# Editing a nanobody against a DUF427 protein

The target, a DUF427 domain-containing protein from Sciscionella: MTIARLNGEVLAESSETLVLDGKHYFPRRSVRSGYFRPVRSDENGASHYAVTIDGNTTECAELYGKVPDPRLADHVLFSGPVEIED

The starting nanobody (VHH): QVKLQESGGGLVQPGGSLRLSCASSVPLLSLSDVGWYRQAPGKQRELVAGIDGLDETEYADSVKGRFTISRDDAKNTVFLQMNSLTTEDTAVYYCNAKLFRGRKDYDYWGQGTQVTVSS

Here is the predicted structure of the unmutated complex.
């Protein structure tokens, strides 16, 4: 069971993460609702999201859409201050 | 156990509006998806509107442009604003919430609230 946490809040929890190069990719549907807002899309097919907790906003999540590695589709990678608990 | 309680149903004339509310016994922030389904007599239960974990909304084609789903996290409440109602919208409306964890997923339902559109 893998947990993504920021400032005490659980952003996602899943037993079905994809692990590549030490990074945990969370199934999109395992993401907890109400934390995220979109901030941009990039040319490589990822959508970037910010998380706001207690008035602090951090851009720390990427949702992969159509990307060269199809295993990553509909998965979220967390970054920055987000802690991964495995 | 998550408990969901709907309110705001009733009888309304065609062209009218109703607002449904669904109170959750737990923070909405602890759930993956929240939404509304409906079931008319003799029909299968169908998705009406949903909000997923990335705050993306989904609507059935038959309600798009007329219905709006929203949420108030401070009140742990999900809403469905229903405008321009027709007799085809007559159904029991159910609040639904899902929690996806991979190994064990949870699917919670309210008791339902009747919406009747009648001239």

The site centres on the target's R28–F36 stretch, a short helix running through a loop into a strand. Nearby lie M1, E13–E16 and the strand residues Y49, L63 and V76. Numbering is sequential along each chain, rather than by an antibody scheme.

All structures and binding outcomes here are computed, not measured. Each design makes two edits to the binder and is compared with the reference, the best design so far, initially the starting nanobody.

## Around the target's R32–Y35 loop

Problem: Design 1 makes L29→P in CDR1 and G53→A in CDR2. How does it fare?

Solution: It is predicted to bind far worse. In the reference, binder L29 rests against target G34 and Y35, while G53 skims V31–G34 and F36. The variant cannot be placed reliably, so its contacts are unknown. Proline may distort CDR1, or alanine may crowd the space glycine leaves. Neither edit is kept.

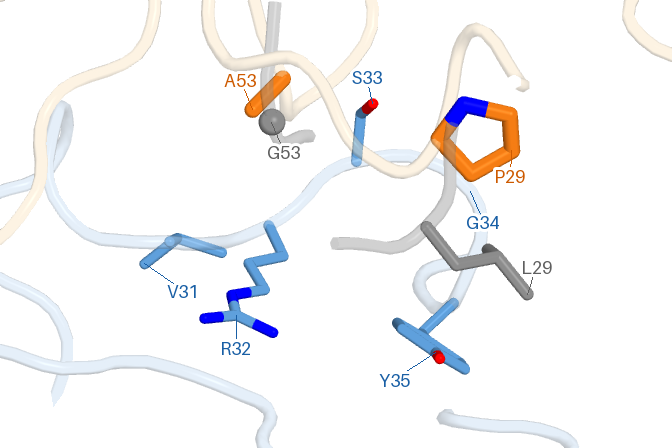
L29→P and G53→A beside target V31–Y35, with old side chains gray, new ones orange and target residues blue. Here and below, any dashes link polar atoms that lie close in one sampled model; a bond that most other predictions lack is treated as absent in the text.

Problem: Design 2 pairs G53→Q with L99→W in CDR3. What follows?

Solution: A much weaker binder is expected, and the reference stands. Glutamine adds bulk close to the target loop, and tryptophan enlarges a side chain lying against target R32. Either could cause crowding, though no dependable pose shows this.

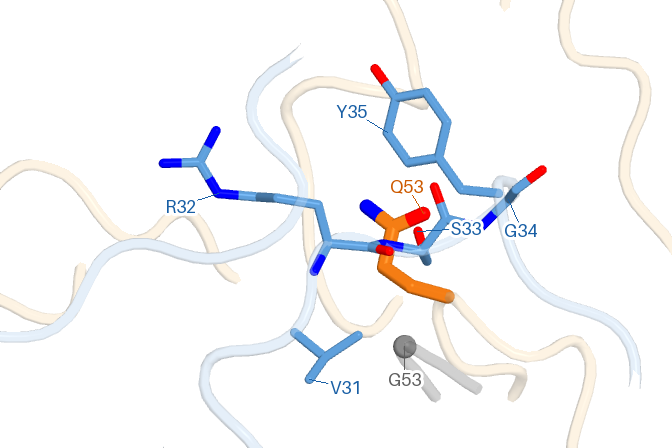
G53→Q, overlaid on the reference pose, with target V31–Y35.

Problem: Design 3 carries S30→E and L31→D in CDR1. What is the effect?

Solution: It is predicted to bind much worse and is dropped. Binder S30 grazes target R32, and L31 hydrogen-bonds through its backbone to target S33. Acids might seem suited to a nearby arginine, but replacing leucine may unsettle that backbone. The new arrangement is uncertain.

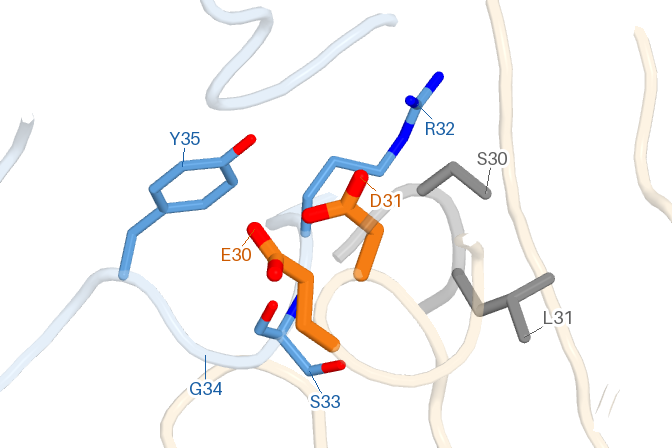
L31→D and S30→E, overlaid on the reference pose, with target R32–Y35.

## CDR3 and the target's E13–S15

Problem: How does design 4, with L28→I in CDR1 and R101→K in CDR3, compare?

Solution: It is expected to be a weaker binder, so neither edit stays. Binder L28 only brushes target S33, whereas R101 forms a salt bridge with target E13 and backbone hydrogen bonds to S15. Lysine keeps the charge but lacks arginine's broad hydrogen-bonding head, which may matter. The variant's contacts are unresolved.

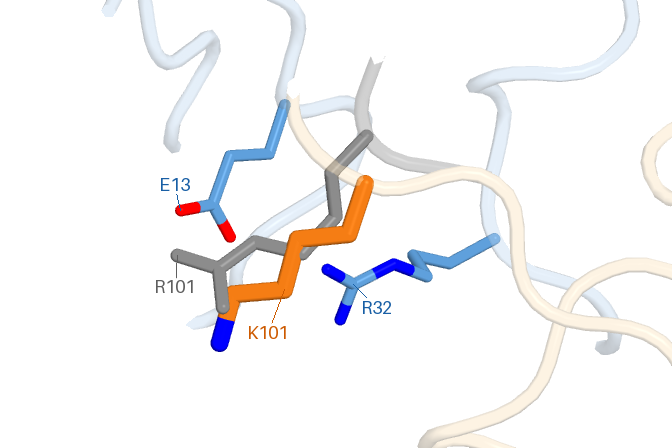
R101→K with target E13 and R32.

Problem: What do L29→I and R101→W do in design 5?

Solution: The pair is predicted to bind far worse and is discarded. Tryptophan moves no positive charge toward target R32, as R101 does, but cannot form the E13 salt bridge either. Isoleucine also changes the shape offered to target Y35. Without a reliable pose, the effects cannot be separated.

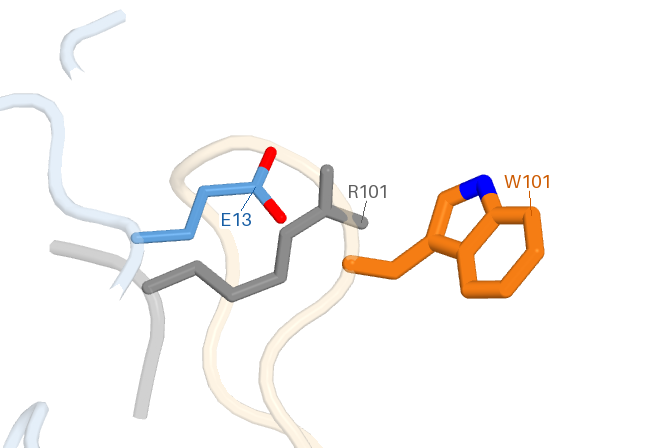
R101→W, overlaid on the reference pose, with target E13.

Problem: Design 6 combines F100→A and R101→I in CDR3. What happens?

Solution: It is expected to be a much weaker binder, leaving the reference unchanged. The edits remove the ring lying against target R29 and the charge paired with E13. Both losses plausibly contribute, although the variant's position is unclear.

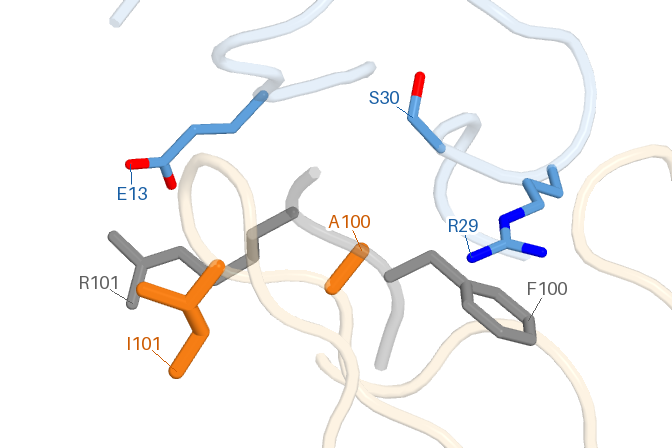
F100→A and R101→I, overlaid on the reference pose, with target E13, R29 and S30.

## CDR1 and its neighbouring loops

Problem: Design 7 makes L28→A and, in CDR2, D52→G. How does it do?

Solution: It is predicted to bind far worse and is set aside. Binder D52 has a salt bridge with target R28 that glycine cannot make. Yet glycine also adds flexibility, and shrinking L28 may loosen CDR1. No trustworthy pose emerges to single out a cause.

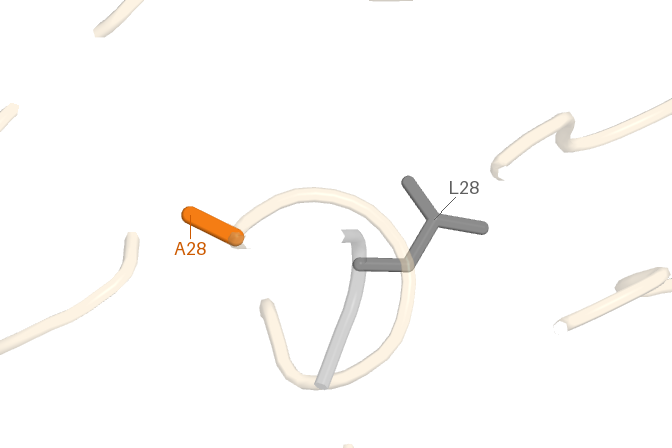
L28→A, overlaid on the reference pose, with no target residue near enough to draw.

Problem: What comes of L29→S and S32→I, both in CDR1, in design 8?

Solution: A far weaker binder is expected, and the reference holds. Serine offers target G34 and Y35 less surface. Binder S32 makes a backbone hydrogen bond to target S33, where branched isoleucine may fit poorly. The pose is uncertain, and neither edit can be blamed alone.

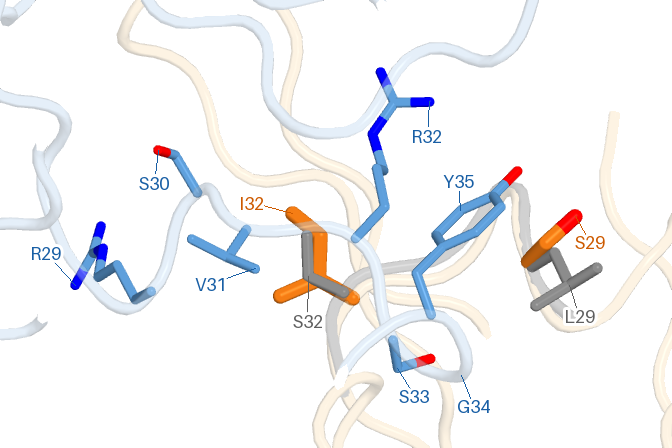
S32→I and L29→S, overlaid on the reference pose, with target R29–Y35.

Problem: Design 9 introduces L29→E and S30→G. What is the result?

Solution: It too is predicted to bind much worse and is not kept. Glutamate puts a charge where leucine meets target Y35, and glycine may slacken the loop near target R32. These remain guesses, since no placement is dependable.

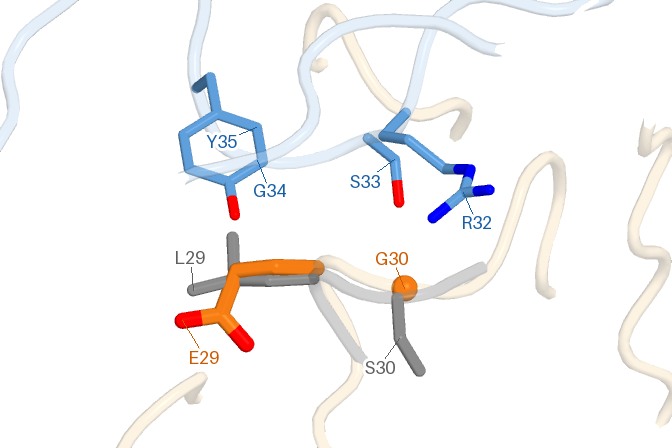
L29→E and S30→G, overlaid on the reference pose, with target R32–Y35.

Problem: How does design 10 fare with L29→W and F100→I?

Solution: It is expected to be a weaker binder, so the reference remains. Tryptophan may be too bulky beside target G34 and Y35, while isoleucine offers target R29 no flat ring. The new contacts cannot be established.

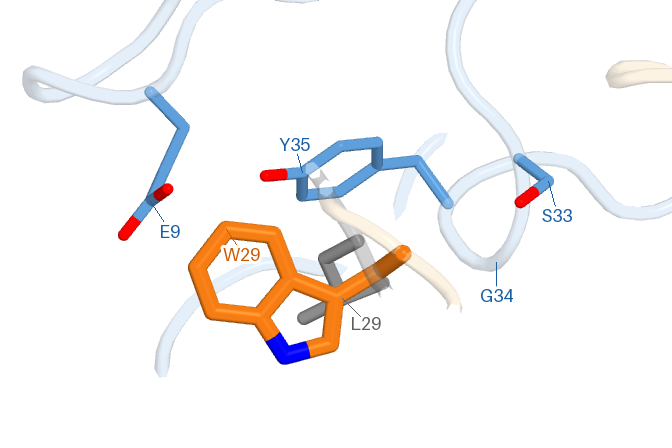
L29→W with target E9 and S33–Y35.

## Near the target's R28 and R29

Problem: Design 11 joins D52→F in CDR2 to R103→D in CDR3. What changes?

Solution: It is predicted to bind far better and becomes the reference, with both edits. Binder F52 gives up the salt bridge with target R28 and only grazes S33, so that bridge is dispensable here. D103 keeps the backbone hydrogen bond to target S15 and now also nestles against it. Binder L54, already touching target R28, F36, Y49 and L63, reaches V31 and V76 too. Fuller hydrophobic burial and less positive charge facing an arginine-rich site may explain the gain, but neither edit is tested alone.

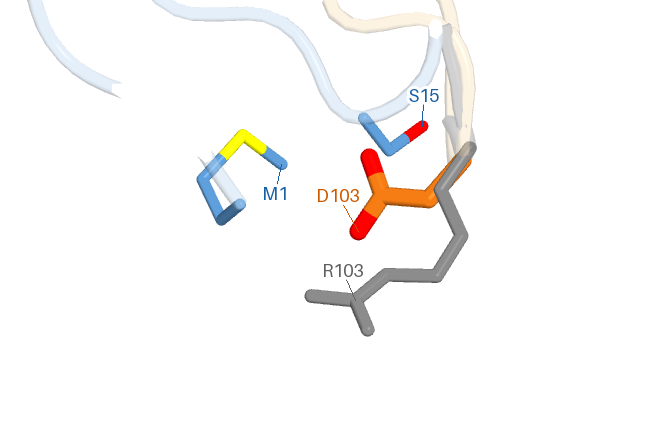
R103→D with target M1 and S15.

Problem: Design 12 adds L29→S and F100→Y. How does it compare?

Solution: It is expected to be a stronger binder, and both edits pass into the new reference. Binder S29 keeps leucine's contact with target Y35 but not G34, and Y100 keeps a ring against target R29. Elsewhere, binder L28 gains a backbone hydrogen bond to target S33, and D103 meets target M1, suggesting that the loops settle more closely. L29→S also appears in design 8, so its accompanying edits evidently matter.

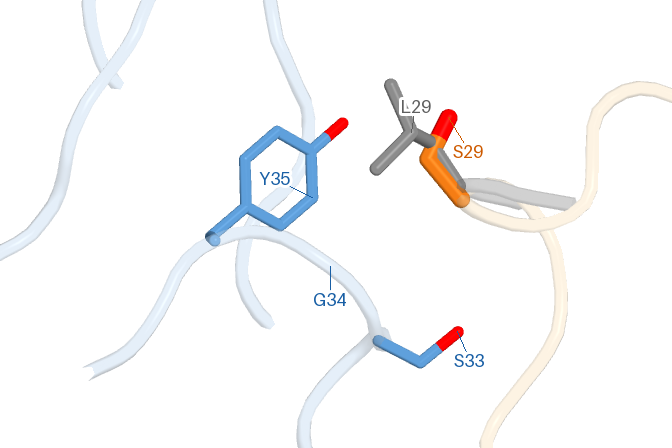
L29→S with target S33–Y35.

## Across the three binding loops

Problem: What do L28→I and S30→D bring in design 13?

Solution: This variant is predicted to bind far worse and is dropped. Isoleucine's branching may disturb the backbone bond from binder L28 to target S33. Position 30 only skims target R32, and an acid there again accompanies a loss. With no reliable pose, the cause stays open.

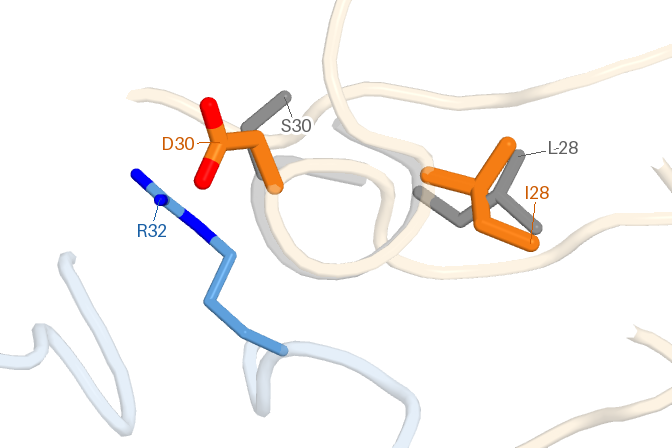
S30→D and L28→I, overlaid on the reference pose, with target R32.

Problem: Design 14 makes S32→Y and Y100→M. What follows?

Solution: A much weaker binder is expected, and the reference stays. Binder S32 now lightly touches target R29–V31 and S33, perhaps leaving little room for tyrosine. Methionine removes the ring against target R29. The variant's own contacts are unknown.

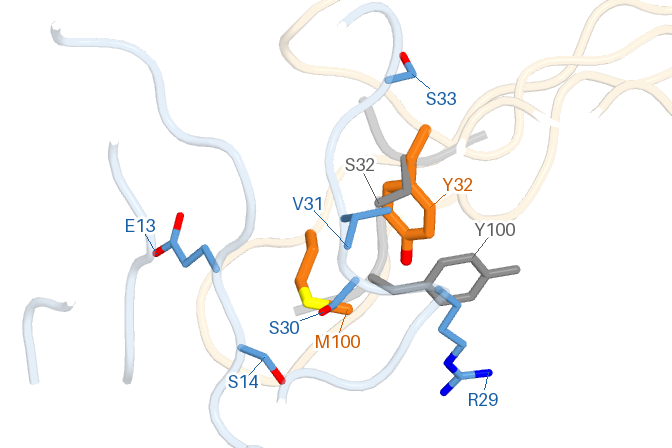
Y100→M and S32→Y, overlaid on the reference pose, with target E13, S14, R29–V31 and S33.

Problem: How does design 15 do with Y100→R and D103→S?

Solution: It is predicted to bind much worse, so neither edit is retained. Arginine brings a like charge toward target R29, and serine replaces the acid beside target M1 and S15. A more positive CDR3 may be repelled, though the pose is too uncertain to confirm it.

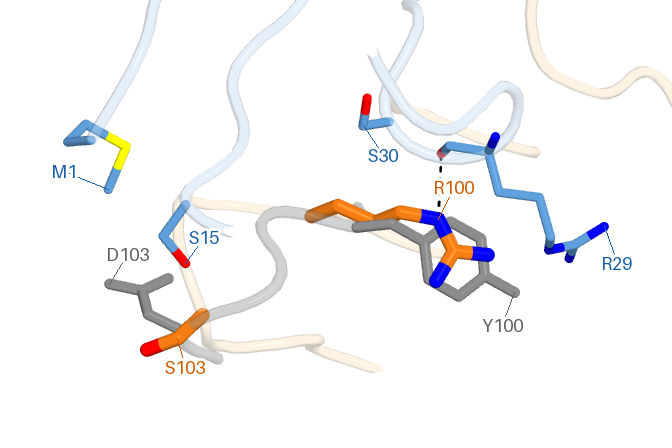
Y100→R and D103→S with target M1, S15, R29 and S30.

Problem: Design 16 pairs L28→S with D55→N in CDR2. What is the outcome?

Solution: It is expected to be a far weaker binder and is discarded. Binder D55 lies against the target loop and hydrogen-bonds to the backbone of G34, Y35 and F36. Asparagine swaps an accepting oxygen for a donor, possibly spoiling that network, while losing L28 may reshape CDR1. No dependable pose distinguishes these explanations.

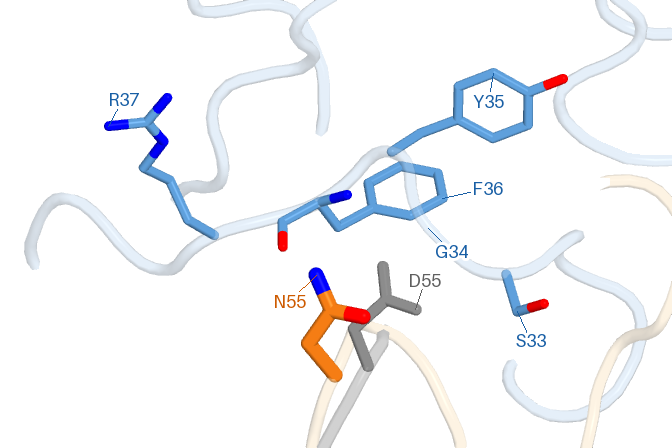
D55→N, overlaid on the reference pose, with target S33–R37.

Problem: What happens in design 17, with L54→N and R101→Y?

Solution: It is predicted to bind far worse, and the reference is unchanged. Polar asparagine seems ill suited to the largely hydrophobic patch around binder L54. Tyrosine removes the salt bridge from R101, which now also touches target M1, to target E13. The new pose is unresolved.

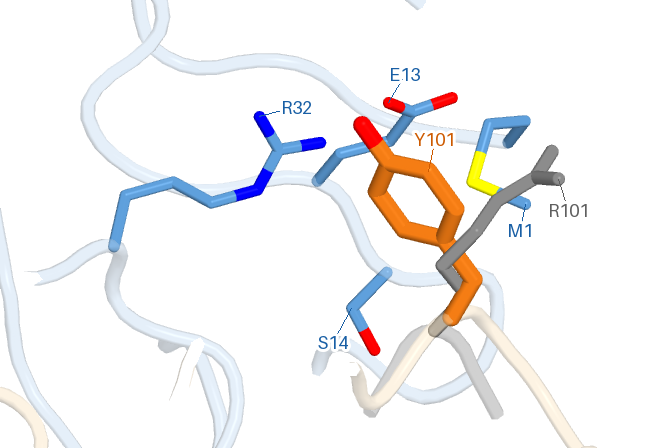
R101→Y, overlaid on the reference pose, with target M1, E13, S14 and R32.

## What the target wants

Design 12 is the best overall, carrying L29→S, D52→F, F100→Y and R103→D. Its interface is modelled with confidence, and it is predicted to bind far better than the start.

Its sequence: QVKLQESGGGLVQPGGSLRLSCASSVPLSSLSDVGWYRQAPGKQRELVAGIFGLDETEYADSVKGRFTISRDDAKNTVFLQMNSLTTEDTAVYYCNAKLYRGDKDYDYWGQGTQVTVSS

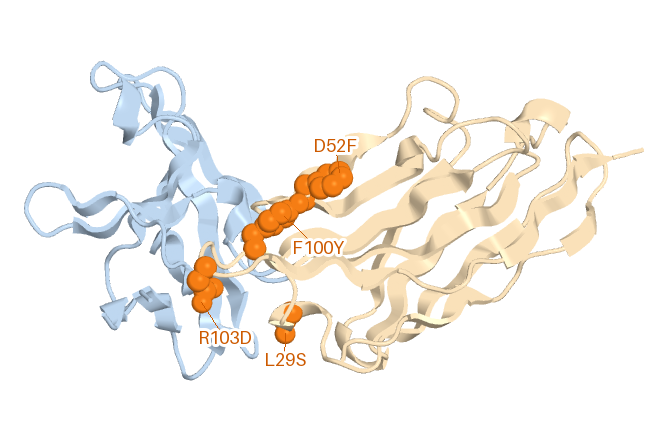
The final complex, with the target pale blue, the binder pale orange and side chains that differ from the start as orange spheres.

Because the edits come in pairs, individual preferences are inferences. In CDR2, the predictions favor a hydrophobic L54 against target V31, F36, Y49, L63 and V76, and an acidic D55 bonding to the G34–F36 backbone. Binder E56 hydrogen-bonds to target Y49, and position 52 accommodates phenylalanine.

Target S33 takes hydrogen bonds from the backbones of binder L28 and L31 and from framework R71. The predictions favor keeping both leucines, with small residues at binder positions 29, 30, 32 and 53.

In CDR3, they favor L99 against target R32, an aromatic ring at 100 and the acidic D105 for target R29, arginine at 101 for E13, and aspartate at 103 beside M1 and S15. They argue against bulk at binder positions 32 and 53, acids at 30 and 31, extra positive charge near target R29, and replacing L54, D55 or R101.